Interviewer: A tryptophan sits in a loop of this target, a GIY-YIG nuclease from Pseudomonadota, with a second on a helix close by. How does the starting nanobody meet them?

The target sequence, possibly a single domain, is MKRQPTVYILASKGNGTLYTGVTSDLVKRVWQHREELAEGFTKKYSVKTLVWFEQHSTMETAITSEKLIKNWKRAWKIRLIKESNPEWRDLYQEIL

The starting nanobody is EVQLVESGGGLVQAGGSLRLSCVASGITKPILAWAWYRQPPGNERDWVATILDDDTQYADSVKGRFTVSRDNAKNTLYLQMNSLEPEDTATYYCWDNSRRIWGQGTLVTVSS

Co-folded model of the target and the binder:
């Protein structure tokens, strides 16, 4: 897929622990999480499955959206995920 | 094309109240998540409040003083601002998170 600013959500499992991030290279970033090469929260809690993403045309809008979503209540993040991915599928293969 | 237009800003004395509006045009479905942001003079744009359906979240600095609400029939988002302080002086912006668009902003000045 084309490199674009992207907001994404990782999960440890269906309805599991969630992590919100932003990147300019989604494939590389998700690969790093899947290989547990990124230190911190996602490695500690095995939060590595891509369950939601949204591409943006600018990094400015991606960062704005990521900061907003990161501070959402858990229920709002779950609703966002289930709207497009009700089965909590691993979306990694779809972005390759 | 969807557009957001804010209004209701102006000059108000500390302790006073204002009600801001953001009207969305060109939409066929209600906006899922709307947010208010503000940009104080010479500073970055800061998050103020978000509404998703009828549920809300607020920045700590405005809790208890500001209330966000919406009227889907009018495609309008509101921000009721009470007990205004000089630190609330800013340009206030409306943000549609799904469409990633801003309004033009409306200036609120709170004098002491």

Designer: Numbering sequentially along each chain, those are target W72 and W76. The binder's CDR2 lies across both and reaches target K73 and R79, while CDR3 meets target E54, H56 and the helix from T61 to L68. Every structure and verdict here is computed, and none has been checked by experiment.

Interviewer: Each candidate is made from the incumbent, the best design so far, and compared with it. What does I51->P do?

Designer: It is strongly disfavored by the calculation. Binder I51, in CDR2, has no consistent target contact, yet the proline candidate has no reliable binding pose. Lost contacts at this position can't explain that. Proline restricts the backbone and lacks an amide hydrogen, so it may distort the support for neighboring binder residues T50 and L52.

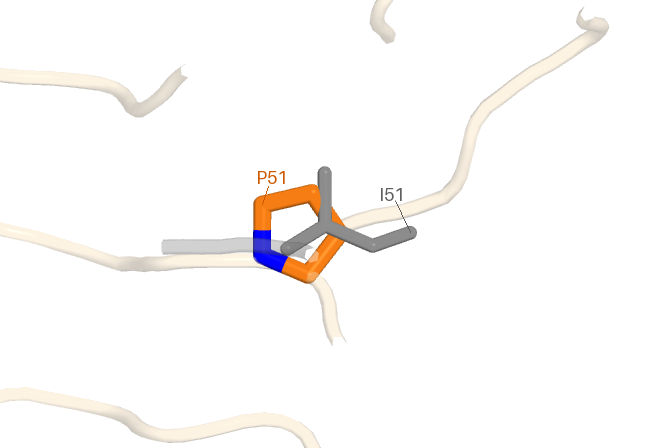
I51->P laid onto the earlier design's pose, with the old side chain gray, the new one orange and no target residue, blue in these close-ups, near enough to draw. The close-ups each come from a single predicted structure, whose polar contacts are dashed; some don't hold up in repeat predictions, and the text doesn't count them.

Interviewer: What about L52->Y/R100->K?

Designer: Predicted binding is weaker. Binder L52 rests on target W72, W76 and R79. In CDR3, R100 forms a salt bridge with target E54, hydrogen bonds to the Q55 backbone and lies against H56. Lysine keeps the charge but offers fewer hydrogen bond donors. Still, the candidate can't be placed with confidence, and neither mutation can be blamed individually.

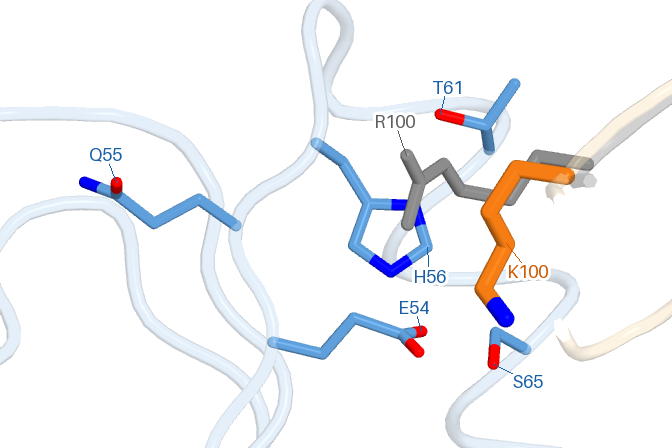
R100->K beside target E54, Q55, H56, T61 and S65.

Interviewer: And A33->D/D55->E?

Designer: That scores far below the incumbent, with no dependable pose. Binder A33, in CDR1, touches target W72, so aspartate could put a charge against an aromatic face. Binder D55 pairs with target K73 and hydrogen bonds to W76, and the longer glutamate might overshoot them. Either could contribute.

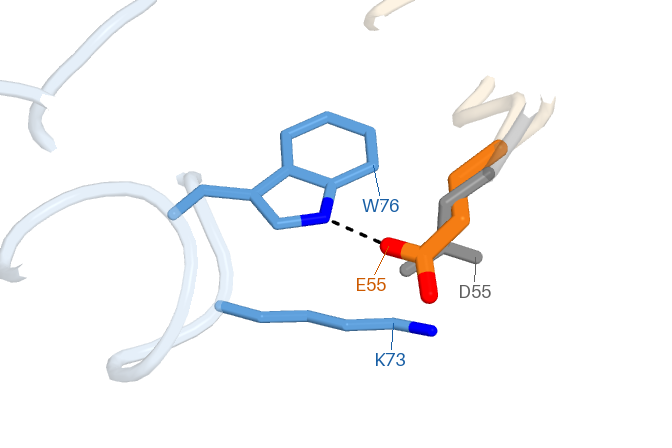
D55->E with target K73 and W76.

Interviewer: How does Q57->I fare?

Designer: It is expected to hurt. This CDR2 glutamine hydrogen bonds to the backbone of target N71 and K73 while lying against W72, K73 and W76. Isoleucine's side chain can't make hydrogen bonds, which may be why no convincing pose emerges.

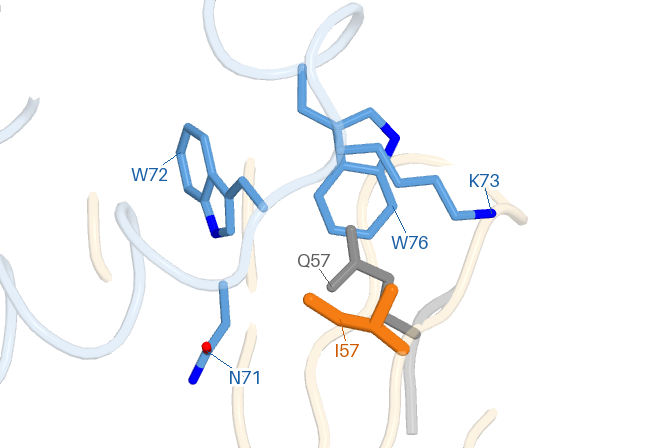
Q57->I by target N71, W72, K73 and W76.

Interviewer: Over in CDR1, what happens with L32->K?

Designer: Predicted binding is essentially unchanged. The leucine only grazes target R79 and E83. Lysine gains a salt bridge with E83, but binder L52 loses contact with target W72. The two may cancel, and an exposed charge pair often adds little because water competes for both partners. The starting design stays.

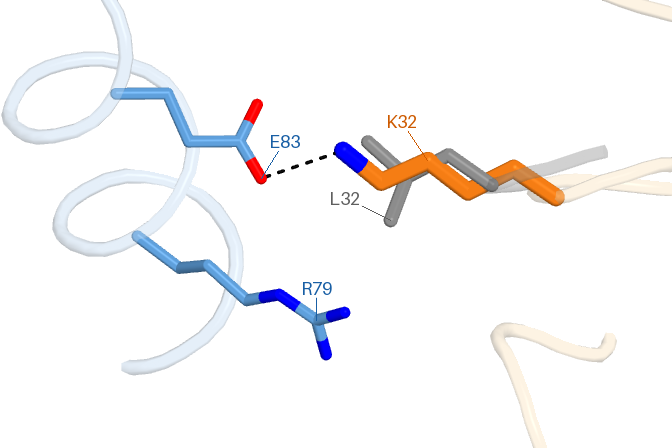
L32->K near target R79 and E83.

Interviewer: What is the verdict on L52->Q/N97->D?

Designer: The calculation disfavors it, and the pose is uncertain. Glutamine puts a polar group where leucine covers the target's two tryptophans. In CDR3, N97 hydrogen bonds to target S65 and touches L68, and aspartate brings a charge to that partly oily patch. Both are plausible costs, but they can't be separated.

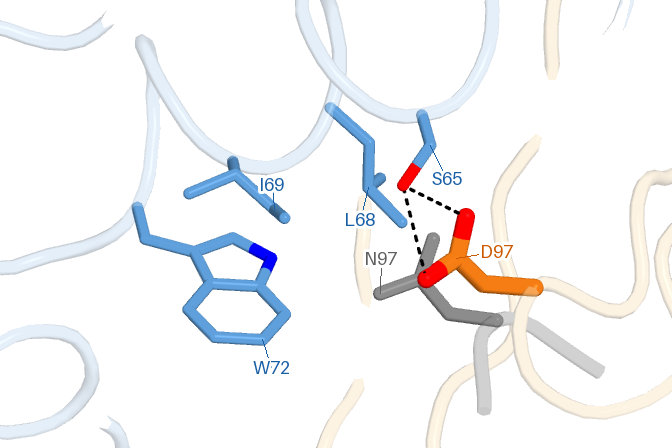
N97->D among target S65, L68, I69 and W72.

Interviewer: And L52->Y/S98->K?

Designer: It scores above the starting design and becomes the incumbent. Tyrosine covers target W72, W76 and R79 as leucine does, with a broad ring that suits such flat side chains. K98, in CDR3, only brushes target E54, like the serine before it. Binder W47 loses target L68, and binder Q57 loses its W72 contact and K73 backbone bond, so the contacts don't explain the gain. The earlier tyrosine candidate suggests that R100->K is a liability, that S98->K helps, or both.

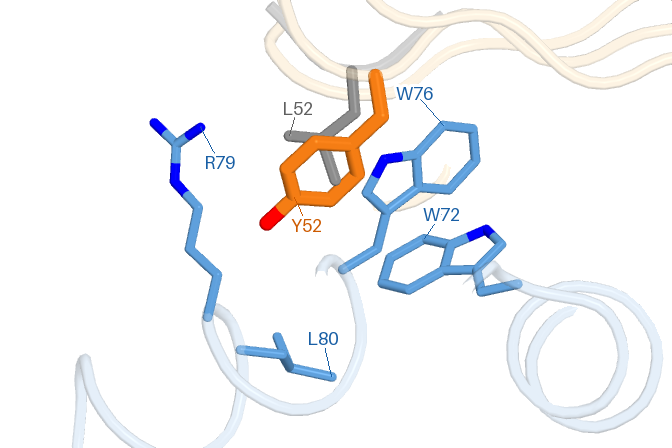
L52->Y against target W72, W76, R79 and L80.

Interviewer: With those two carried forward, what does D55->A do?

Designer: Predicted binding is much weaker, and no trustworthy pose remains. Alanine removes the carboxylate that makes the salt bridge to target K73 and the hydrogen bond to W76, along with some bulk against both. As a lone mutation, it points to this aspartate as an anchor.

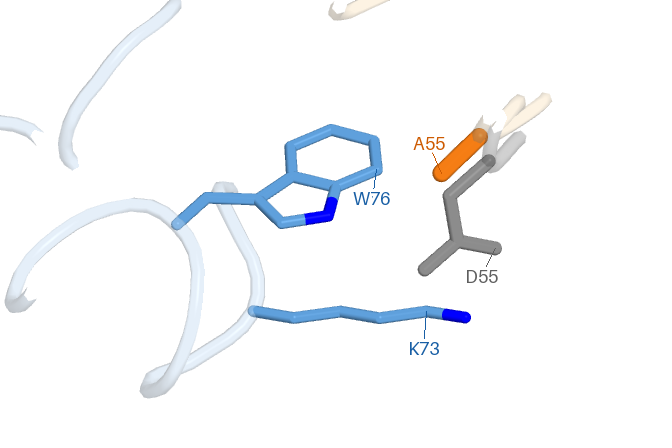
D55->A facing target K73 and W76.

Interviewer: How about R100->H?

Designer: The calculation strongly favors it, making it the new incumbent. Arginine's salt bridge to target E54 and bond to the Q55 backbone give way to histidine's hydrogen bonds with E54 and H56, and it packs against both. Elsewhere, binder A35 and W47 gain contact with target L68, and binder D53 packs against target R79. Perhaps the compact ring lets the whole binder seat more closely. Positive charge doesn't seem necessary here.

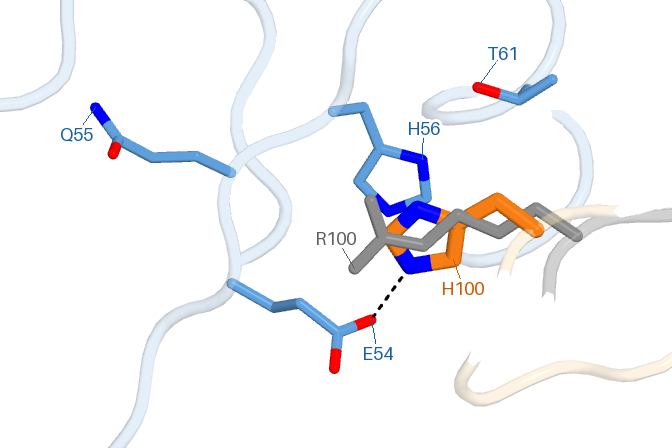
R100->H with target E54, Q55, H56 and T61.

Interviewer: What comes of L32->K/A33->V/N97->F?

Designer: Together they are expected to help, and all three are kept. K32 trades leucine's contact with target R79 for a salt bridge to E83, while V33 stays on target W72. F97 gives up the hydrogen bond to target S65 but fits against L68, I69, W72 and L80, a hydrophobic pocket well suited to its ring.

Binder Y52 also gains hydrogen bonds to target E83 and the L80 backbone. On the other side, binder D53 now sits near the like charge of E83, A35 loses target L68, and D55 packs less against target K73. Filling the pocket is an appealing explanation, especially as L32->K alone is neutral in the starting design, but nothing isolates it.

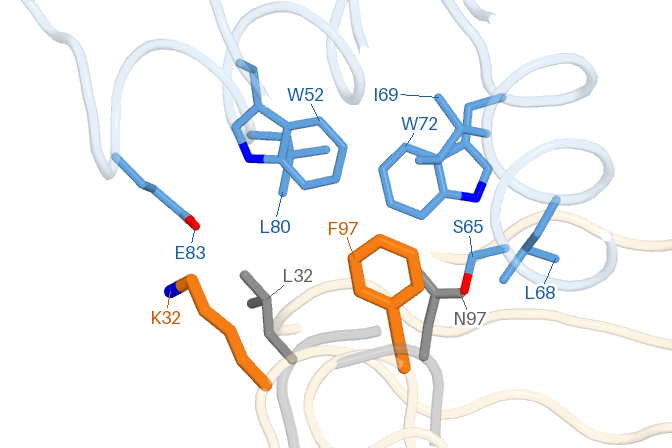
N97->F and L32->K with target residues including L68, I69, W72, L80 and E83.

Interviewer: Does D53->Q change anything?

Designer: It scores about level with the incumbent, which stays. This CDR2 aspartate is attracted to target R79 but close to the negative E83. Glutamine replaces the salt bridge with a hydrogen bond to R79 and removes the repulsion, probably an even trade.

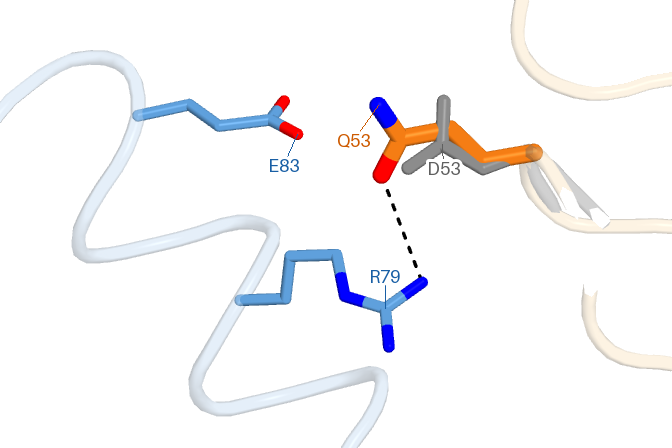
D53->Q near target R79 and E83.

Interviewer: And T56->L, in the same loop?

Designer: The calculation is indifferent, so threonine remains. It skims target K73 and W76, and leucine skims only W76. Binder D55 loses its bonds to those two but picks up a salt bridge with target R79, which suggests its carboxylate can change partners.

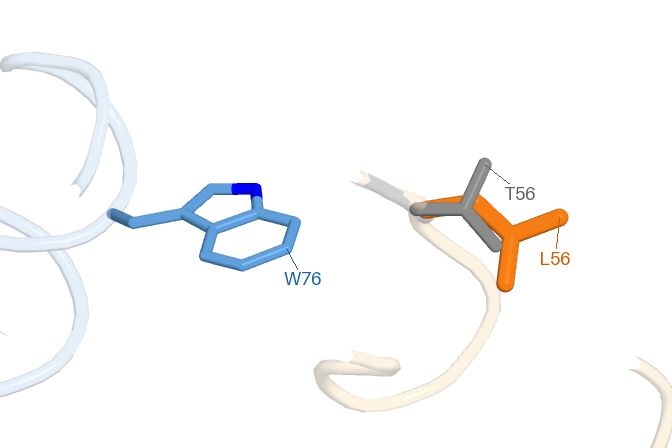
T56->L beside target W76.

Interviewer: What do you make of D53->G/F97->N/H100->Q?

Designer: It is expected to hurt badly. Glycine loses the salt bridge to target R79. N97 regains the bond to target S65 but keeps only L68 of the hydrophobic pocket. Q100 hydrogen bonds to target H56 and the Q55 backbone but lets go of E54. Three patches change at once, so the cost can't be apportioned.

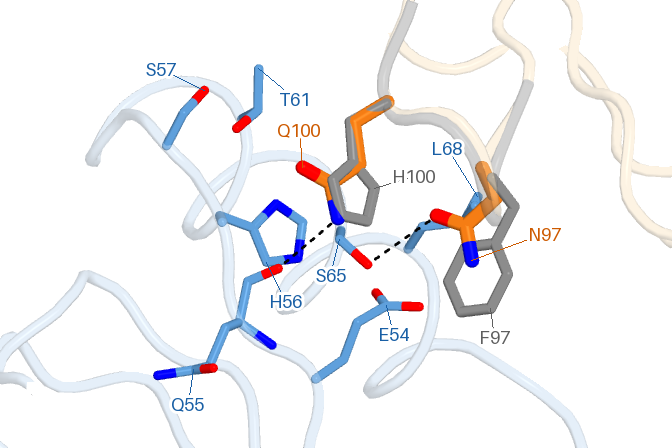
H100->Q and F97->N with target residues including E54, Q55, H56, S65 and L68.

Interviewer: Where does Y52->E land?

Designer: Far below the incumbent in score, with no credible pose. The tyrosine spans target W72, W76 and R79 and bonds to E83 and the L80 backbone. Glutamate could in principle pair with R79, but it removes the ring and brings negative charge near E83, both likely costs.

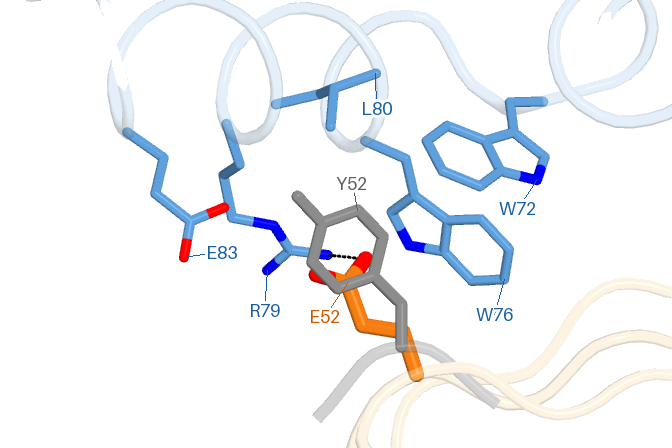
Y52->E amid target W72, W76, R79, L80 and E83.

Interviewer: And Y52->L/Q57->N/H100->Y?

Designer: The set is heavily disfavored by the calculation. L52 touches only target W76 and lacks tyrosine's hydrogen bonds. The shorter N57 keeps the bond to target N71's backbone, but loses the one to K73 and the contact with W72. Y100 still bonds to target E54, though no longer to H56.

The binder seems to shift: its framework Y37 and W47 gain contacts with target T64 and N71 respectively, while F97 leaves target L80 and K32 packs less against E83. No single mutation can be held responsible.

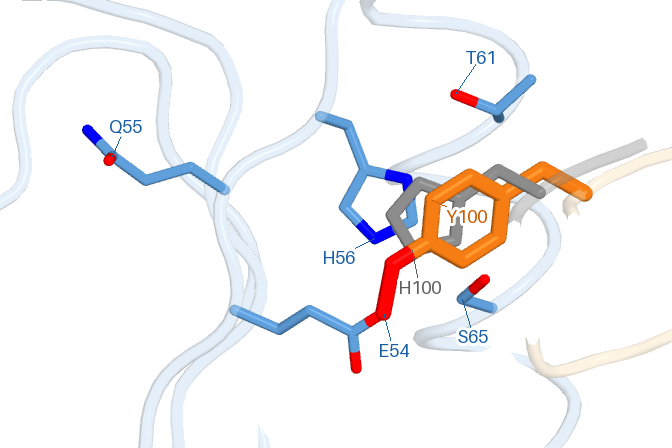
H100->Y by target E54, Q55, H56, T61 and S65.

Interviewer: What about Y52->R?

Designer: Predicted binding is far weaker. Arginine forms a salt bridge with target E83, bonds to the W76 backbone and packs against W76 and R79. But it abandons W72 and the L80 backbone and sets a positive charge beside R79, and binder K32 loses packing on E83. The new salt bridge apparently can't make up for all that.

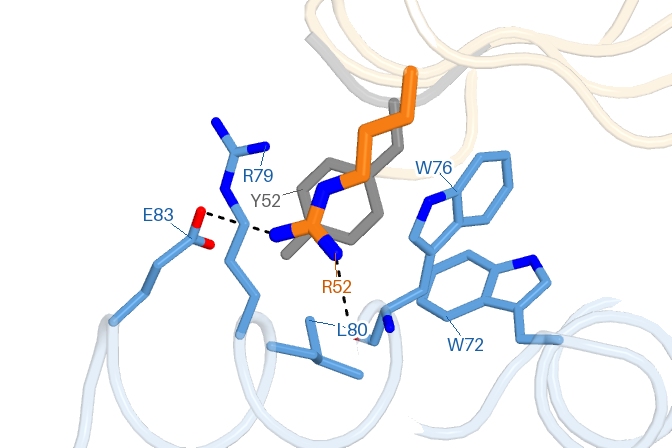
Y52->R among target W72, W76, R79, L80 and E83.

Interviewer: Which design comes out best overall?

Designer: The one carrying L32->K/A33->V/L52->Y/N97->F/S98->K/R100->H. It scores far above the start, with a confidently modelled interface in which binder K98 now forms a salt bridge with target E54.

Its sequence is EVQLVESGGGLVQAGGSLRLSCVASGITKPIKVWAWYRQPPGNERDWVATIYDDDTQYADSVKGRFTVSRDNAKNTLYLQMNSLEPEDTATYYCWDFKRHIWGQGTLVTVSS

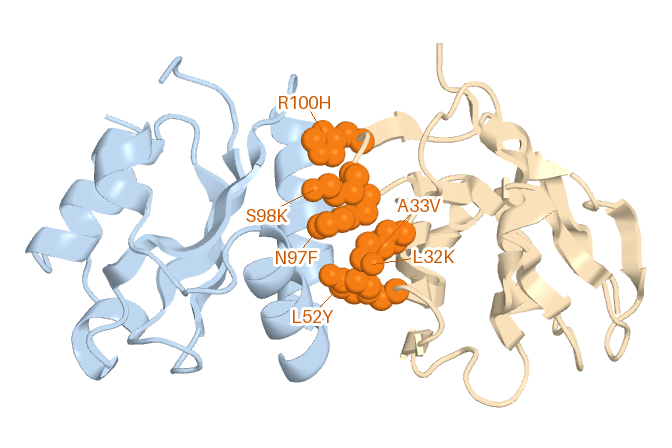
The whole final complex, with the target pale blue, the binder pale orange and the side chains that differ from the start as orange spheres.

Interviewer: So what does this target want from a binder?

Designer: The predictions favor aromatic cover at the center, with well-fitted polar groups around it. That means tyrosine at binder position 52, across target W72, W76 and R79, and phenylalanine at 97, in the pocket by target L68, I69 and L80, though both arrive alongside other mutations. Binder W47, T50, W95 and W102 supply further packing.

Single mutations give the firmest guidance: histidine at binder 100 for target E54 and H56, aspartate at 55 for K73 and W76, and glutamine at 57 for the backbone of the target's loop. The best design also has a small nonpolar side chain at 33 and lysines at 32 and 98 facing target acids, though their individual value is unproven. Positions 53 and 56 allow some latitude.

The calculations argue against proline at 51, either charge at 52, and stripping the polar groups from 55 or 57. They give no reason to buy a salt bridge at the expense of packing on the tryptophans.